Side-chain replacements in a minibinder against HypA

The target was the hydrogenase maturation factor HypA from Methanonatronarchaeia.

Target sequence: MHEFSVAEAIVKKTIEIADKKDAKSVEKIKIQKGNLAHINNEQLVFCLDALKENSKLLENVEIEIETTEVTIKCKCGYEGSIEEKNHLNDIIMALKCPNCGKTDPEIEKGREITIENIEIKK

Starting binder sequence: QNLDKYSLLRESMQLYEEMYDEVVEEILEELEGEGEEEKEEAVEEAEQILFYAFRRFYYKYIKRN

A model of the two together, with the target as the first chain:
Amino acid sequence: MHEFSVAEAIVKKTIEIADKKDAKSVEKIKIQKGNLAHINNEQLVFCLDALKENSKLLENVEIEIETTEVTIKCKCGYEGSIEEKNHLNDIIMALKCPNCGKTDPEIEKGREITIENIEIKK
Amino acid sequence: QNLDKYSLLRESMQLYEEMYDEVVEEILEELEGEGEEEKEEAVEEAEQILFYAFRRFYYKYIKRN
Repeated sequence: MHEFSVAEAIVKKTIEIADKKDAKSVEKIKIQKGNLAHINNEQLVFCLDALKENSKLLENVEIEIETTEVTIKCKCGYEGSIEEKNHLNDIIMALKCPNCGKTDPEIEKGREITIENIEIKK
Repeated sequence: QNLDKYSLLRESMQLYEEMYDEVVEEILEELEGEGEEEKEEAVEEAEQILFYAFRRFYYKYIKRN
């Protein structure tokens, strides 16, 4: 579980973008988070809130996280979403294709954390 | 100590992450052969305990500096 490492990367990237645009402040960071990114939302928000206090660009930023569904591609031909209850699910057990039961299908979506956009004030 | 607030936060968070990885590994080894639900519950409980312990540490020793 690496919420701080992810939060630090997000903050670094956000500051880089904001500096390139000569932003006075960052008002919002919108994050897309896959449920299999092994990242807890509450913990990620806590880490981002702690980190934002060390940057004047970010001191009043609003954090918004959108969870993306997990999708797979299986050799059996199944292509679609699967149900994930917990960000730790693939640490605890191997994922299975709902159509054929084969373990470790190719994960198409659900592992990534990306910055969807930032809102700045110039 | 001459550590600034950011360095203390960074080191503390890295230690927390290392402790979490070790605790999860130990839980999954101890529960090898148990059902998926039992493993999930144990890991989630440990995650919650560690997070709230670290959050208390942050507010007491890092934020208040």

Every structure and outcome described here came from computational prediction, not from measurement.

1. The first design changed binder leucine 9 to alanine, and it ranked far lower than the starting sequence, which served as the initial reference. Leu9, on the binder's first helix, had rested against target Phe4, Ala50 and Leu51. With alanine, the binder could not be placed reliably on the target. A methyl group was probably too small to cover this hydrophobic patch.

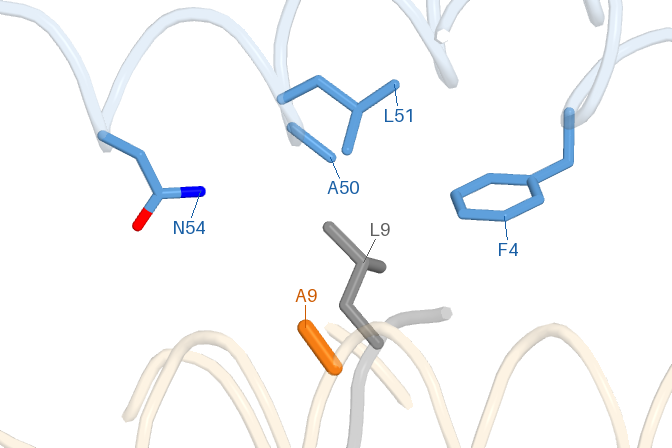
Leucine 9 to alanine, with the old side chain in gray, the new one in orange, and target Phe4, Ala50, Leu51 and Asn54 in blue. In every panel, a dashed line is a polar contact in that particular model; the text counts only contacts that most of the models share.

2. Two binder replacements came together, arginine 10 to asparagine and glutamate 47 to glutamine, and the calculation disfavored the pair. Arg10, on the first helix, had lain against target Phe4 and formed a salt bridge with Glu8. Glu47, on the second, had hydrogen-bonded to target Gln43 and His87, although it sat near the negative charge of Glu3. The new complex was too uncertain to interpret, and neither replacement could be blamed separately.

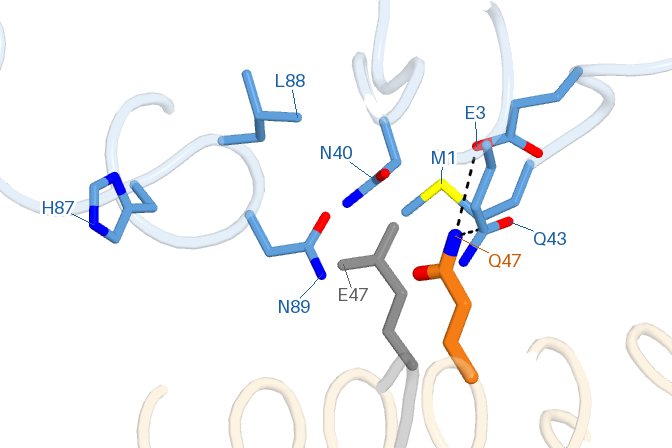
Glutamate 47 to glutamine, among target residues including Glu3, Asn40, Gln43 and His87.

3. Changing glutamate 36 to methionine, on the binder's second helix, left predicted affinity about the same, and the reference stayed. Glu36 had leaned on target Met93, whereas methionine only grazed Ile92. Binder Met13 also lost contact with target Cys47. A hydrophobic side chain brought no evident benefit here, perhaps because it never settled against its nonpolar neighbors.

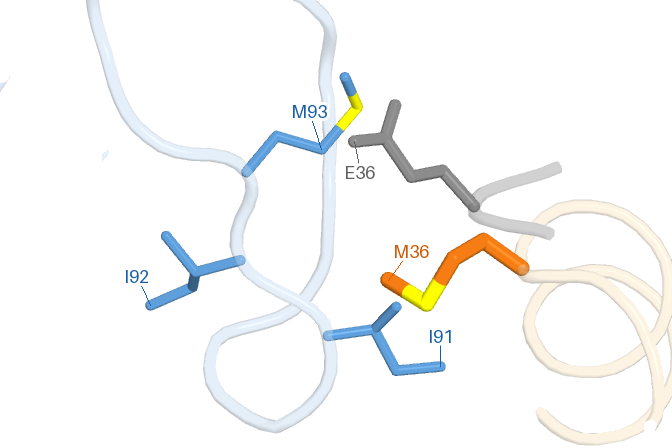
Glutamate 36 to methionine, beside target Ile91, Ile92 and Met93.

4. The replacement of tyrosine 58 to arginine, late in the binder's second helix, was strongly disfavored by the calculation. The tyrosine ring had covered target Phe46 and Ala50, and no dependable arrangement of the complex emerged with arginine. A flexible, charged side chain was presumably a poor substitute for a ring on this nonpolar surface.

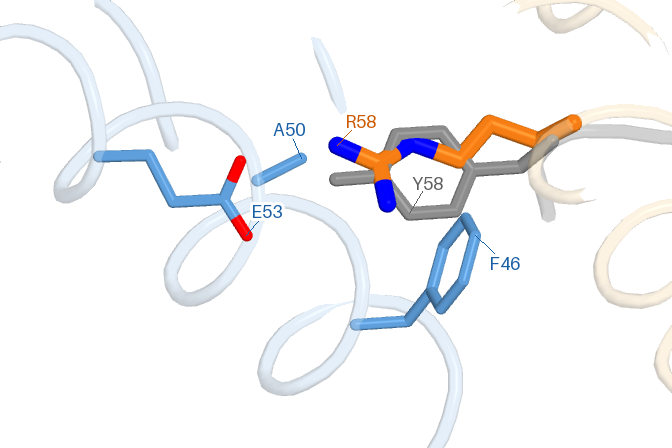
Tyrosine 58 to arginine, with target Phe46, Ala50 and Glu53.

5. Predicted affinity decreased on changing binder phenylalanine 54 to tryptophan. Both rings reached target Phe46 from the second helix, but contacts disappeared elsewhere: binder Met13, Glu36 and Glu40 parted from target Cys47, Met93 and Ile92, respectively. The bulkier indole may have kept its local partner at the cost of shifting the rest of the binder.

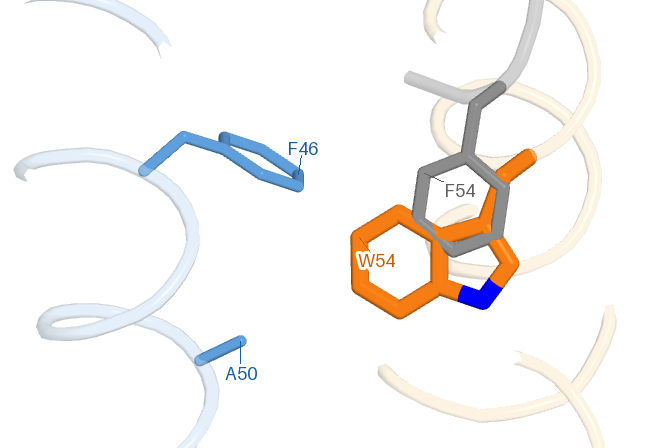
Phenylalanine 54 to tryptophan, next to target Phe46 and Ala50.

6. A design changing leucine 28 to alanine, on the binder's first helix, ranked worse. Leu28 had only brushed target Ile91, and alanine made no lasting contact. Binder Glu17 and Glu36 nevertheless lost their contacts with target His2 and Met93, and binder Glu40 lost its hydrogen bond to target Asn86. The leucine may have helped hold the helices in position, a role that needs little direct contact with the target.

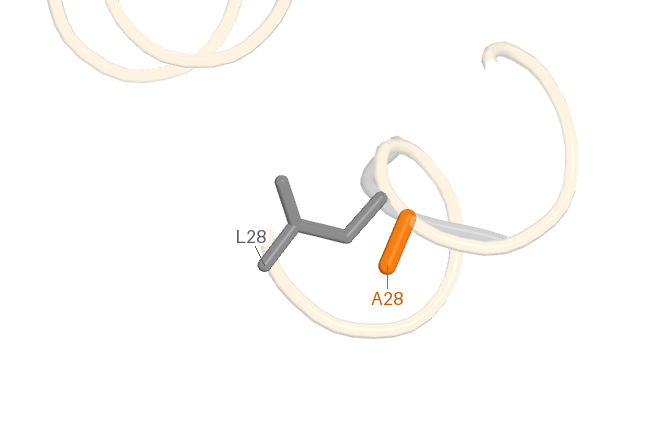
Leucine 28 to alanine, with the old binder overlaid on the new pose and no target residue near enough to draw.

7. Changing binder methionine 13 to phenylalanine was predicted to boost binding, and this design became the reference. From the first helix, Met13 had touched target Phe4 and Cys47. Phenylalanine kept those partners and also reached target Phe46 and Ala50. Its broad, rigid ring appeared to fill the hydrophobic space between the target's helices more completely than the slender methionine had.

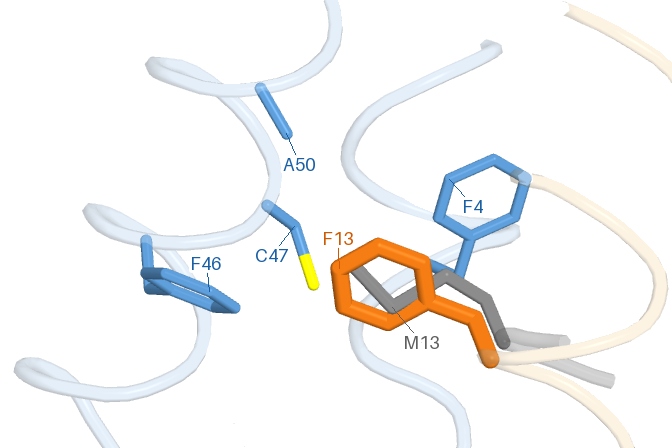
Methionine 13 to phenylalanine, with target Phe4, Phe46, Cys47 and Ala50.

8. With Phe13 carried forward, the next design changed binder glutamate 38 to isoleucine and ranked lower. Neither residue at this second-helix position engaged the target consistently. Binder Leu9 gained contact with target Leu51, but binder Tyr16 lost its packing against target Gln43, and binder Glu17 lost both its contact with target His2 and its hydrogen bond to the Glu3 backbone. The effect was presumably indirect, perhaps because a beta-branched residue suited the helix less well.

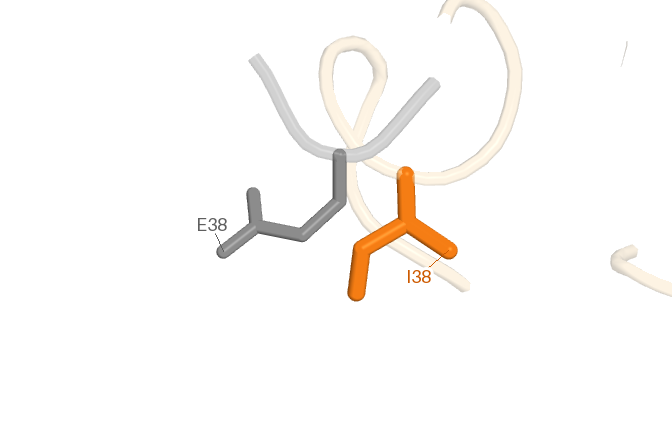
Glutamate 38 to isoleucine, with no target residue close enough to be shown.

9. The calculation was essentially indifferent to changing binder lysine 39 to arginine, and the replacement was not kept. Both side chains lay against target Ile92 from the second helix, and arginine added a hydrogen bond to that residue's backbone. A surface hydrogen bond competes with water, which may explain why the addition made no clear difference.

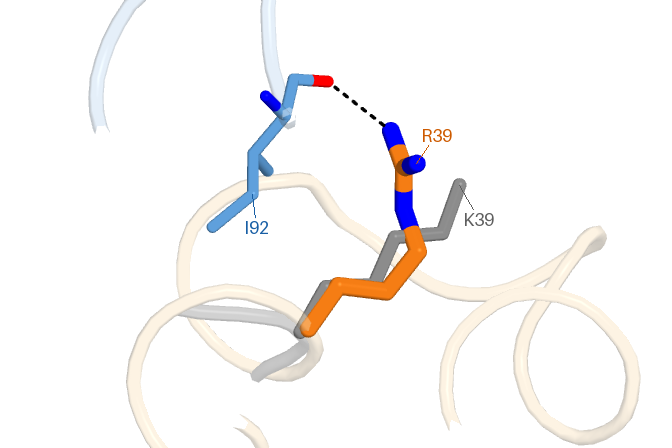
Lysine 39 to arginine, alongside target Ile92.

10. Glutamate 36 to aspartate and arginine 55 to lysine, made together on the binder's second helix, ranked better and both entered the reference. Each preserved its charge and its partners. Asp36 still touched target Met93, while Lys55 retained the salt bridge to target Glu42 and the contact with Phe46. Binder Glu44 newly met target Leu88. These small differences did not clearly explain the gain, and neither replacement could take the credit alone.

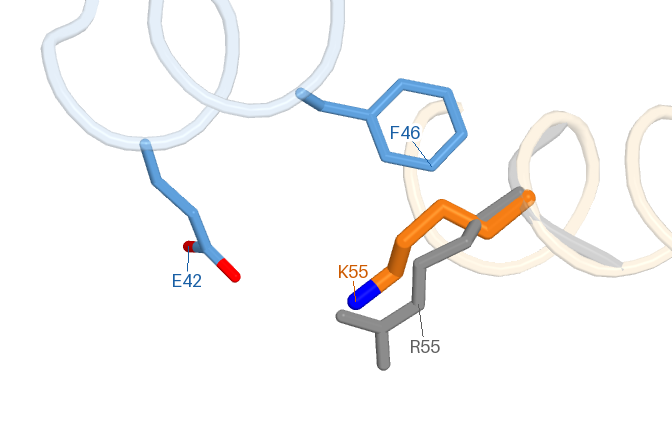
Arginine 55 to lysine, with target Glu42 and Phe46.

11. Changing binder phenylalanine 13 to leucine was predicted to diminish binding. Leucine held on to target Phe4 and Cys47 but fell short of Phe46 and Ala50, much as methionine had. Binder Tyr16 also lost its packing with target Gln43, and binder Glu47 came near the like charge of target Glu3. Taken together, the residues tried at position 13 suggested that the size and shape of the ring mattered beyond simple hydrophobicity.

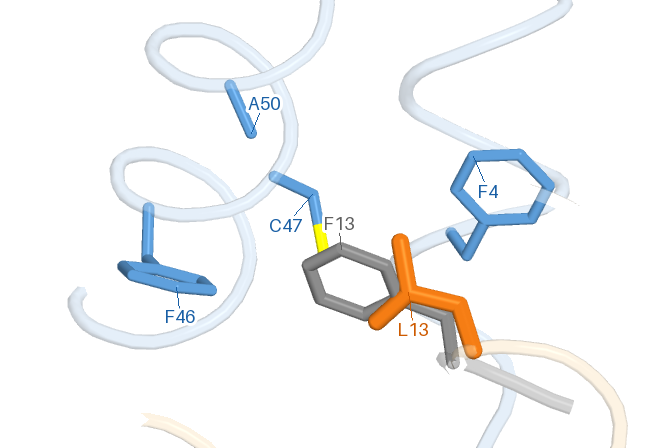
Phenylalanine 13 to leucine, among target Phe4, Phe46, Cys47 and Ala50.

12. The calculation disfavored changing binder phenylalanine 54 to methionine. The ring's contact with target Phe46 vanished, and methionine found no stable partner. Binder Lys39 also left target Ile92. New contacts from binder Leu9, Asp36 and Glu47 to target Leu51, Ile92 and Met1, respectively, did not compensate. Alongside the tryptophan result, this suggested that the site preferred an aromatic ring of moderate size.

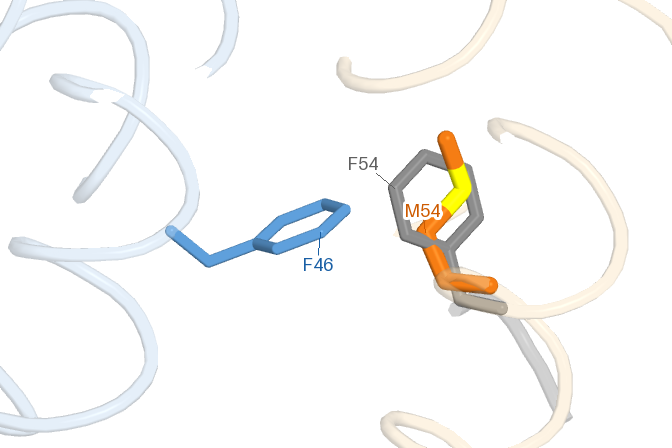
Phenylalanine 54 to methionine, shown with target Phe46.

13. A design changing glutamate 17 to valine, on the binder's first helix, ranked lower. Glu17 had lain against target Met1 and His2 and hydrogen-bonded to the backbone of Glu3 and Phe4, despite the negative charge of Glu3. Valine, whose side chain cannot form hydrogen bonds, merely skimmed Met1 and His2. Binder Phe13 also lost target Phe46, binder Asp21 lost its bond to the target Met1 backbone, and binder Glu47 approached target Glu3. The carboxylate's backbone bonds were probably worth more than the repulsion cost.

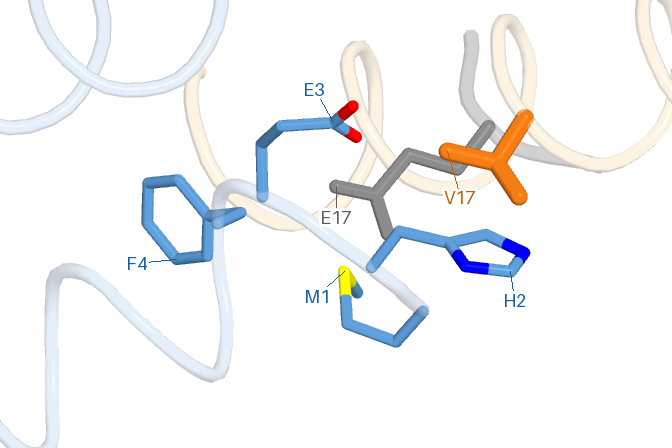
Glutamate 17 to valine, with target Met1, His2, Glu3 and Phe4.

14. Predicted affinity decreased sharply on changing binder tyrosine 58 to glutamate. Glutamate still touched target Phe46 but no longer reached Ala50, and the hydrogen bond from binder Asp21 to the target Met1 backbone disappeared. Both charge signs had now fared badly at position 58, which pointed to a need for nonpolar coverage of this patch.

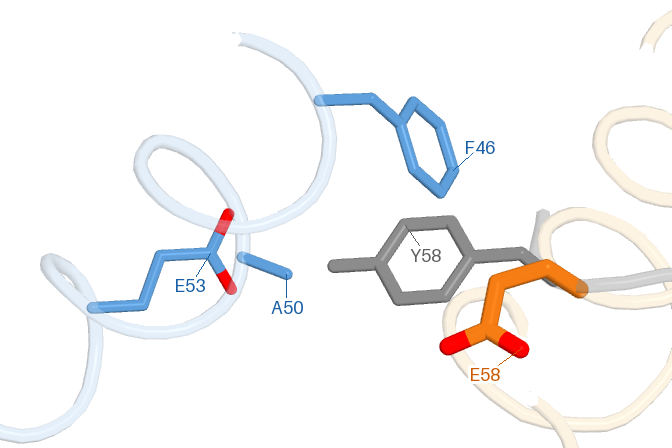
Tyrosine 58 to glutamate, near target Phe46, Ala50 and Glu53.

15. A charge reversal in the binder, glutamate 47 to lysine, ranked far worse. In the reference, Glu47 hydrogen-bonded to target Asn40 and His87, whereas lysine made only glancing contact with target Met1 and Gln43. Binder Tyr16 lost its hydrogen bond and packing with Gln43, and target Ile92 exchanged binder Val43 for Asp36. This polar site seemed to call for a hydrogen-bond acceptor, which the lysine side chain could not supply.

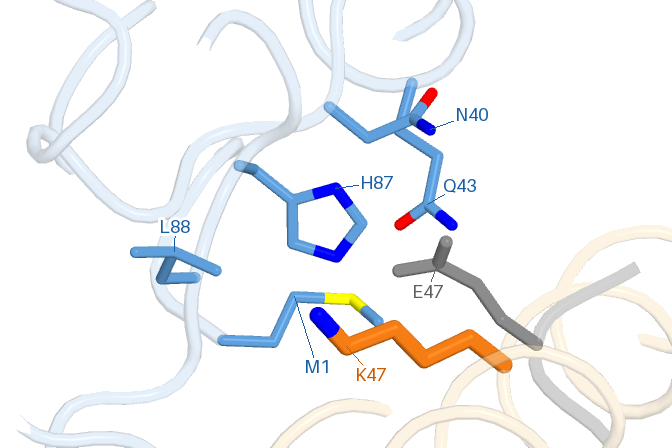
Glutamate 47 to lysine, with target Met1, Asn40, Gln43, His87 and Leu88.

16. Changing binder tyrosine 58 to isoleucine was disfavored by the calculation. Isoleucine retained the contact with target Phe46 but gave up Ala50. The penalty was smaller than with arginine or glutamate, consistent with a surface that tolerated a nonpolar side chain more readily than a charged one but was best covered by the long, flat tyrosine.

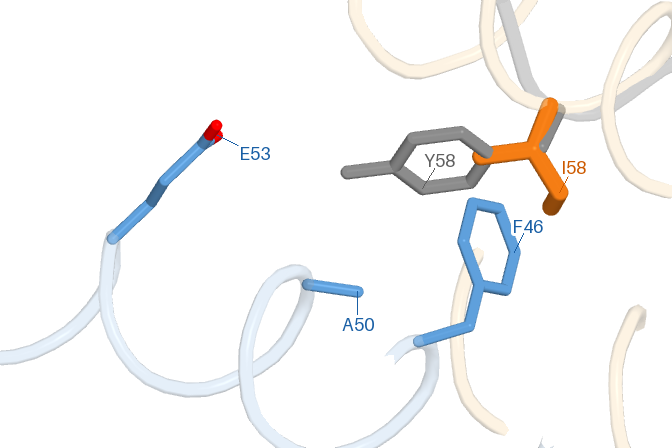
Tyrosine 58 to isoleucine, beside target Phe46, Ala50 and Glu53.

17. Predicted affinity increased on changing binder phenylalanine 54 to tyrosine, and the design became the reference. Tyrosine met target Phe46 as phenylalanine had. Meanwhile, binder Arg10 lost its salt bridge to target Glu8, and binder Tyr59 lost contact with target Phe46. The result fitted a preference for a six-membered aromatic ring, but the hydroxyl made no identified bond to the target, and the contacts left the gain unexplained.

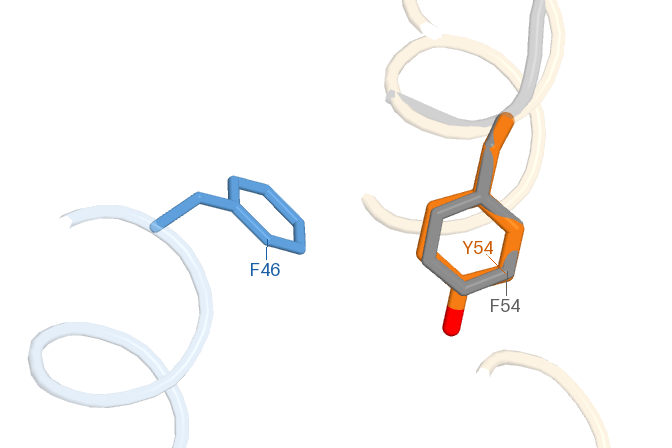
Phenylalanine 54 to tyrosine, next to target Phe46.

18. The design changing binder glutamate 17 to phenylalanine ranked far lower. The ring lay against target His2 and Glu3, but the hydrogen bonds to the Glu3 and Phe4 backbone were gone, and target Met1 lost contact with both this position and binder Tyr20. Binder Arg10 and Tyr59 recovered their interactions with target Glu8 and Phe46, and binder Asp21 hydrogen-bonded to target His2, without offsetting the loss. As with valine, the likely problem was leaving backbone amides at the start of a target helix without an acceptor.

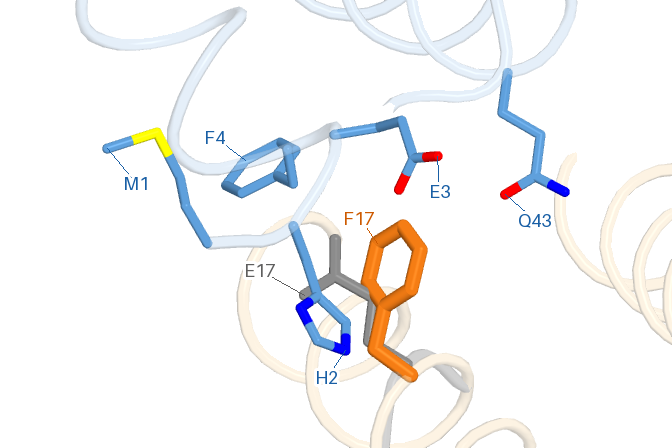
Glutamate 17 to phenylalanine, with target Met1, His2, Glu3, Phe4 and Gln43.

The best design overall was design 17, which ranked far higher than the start and had a confidently predicted interface. It carried methionine 13 to phenylalanine, glutamate 36 to aspartate, phenylalanine 54 to tyrosine and arginine 55 to lysine.

Final binder sequence: QNLDKYSLLRESFQLYEEMYDEVVEEILEELEGEGDEEKEEAVEEAEQILFYAYKRFYYKYIKRN

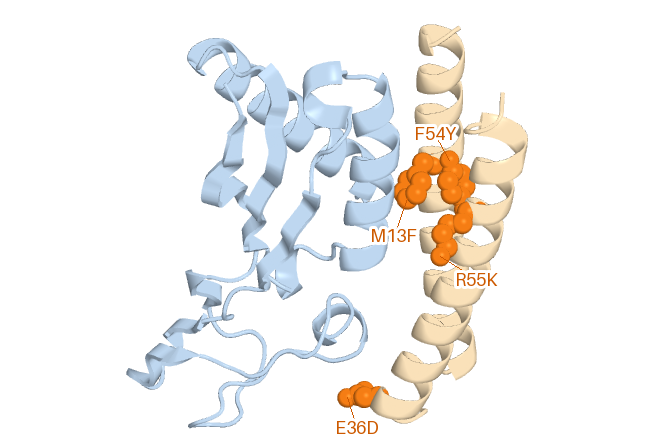
The whole final complex, with the target in pale blue, the binder in pale orange, and the side chains that differ from the start as orange spheres.

Against this target, the predictions favored thorough coverage of the hydrophobic surface around target Phe4, Phe46, Cys47 and Ala50. On the binder, that meant leucine's bulk at position 9, phenylalanine at 13, and tyrosine at 54 and 58. Position 54 was selective about shape: tyrosine ranked above phenylalanine, and both tryptophan and methionine ranked below it.

Beside that surface, the predictions favored hydrogen-bond acceptors, with binder Glu17 facing the backbone of target Glu3 and Phe4, and binder Glu47 facing target Asn40 and His87. Binder Asp36 and Lys55 were favored as a pair, with the positive charge at 55 still meeting target Glu42. Methionine at 36 and arginine at 39 offered no clear advantage.

The calculation argued against shrinking binder Leu9, trading the rings at 13, 54 or 58 for nonaromatic side chains, and especially placing a charge at 58. It also disfavored hydrophobic residues at 17 and a charge reversal at 47. Even positions with little or no target contact deserved care, since the predictions preferred leucine to alanine at 28 and glutamate to isoleucine at 38.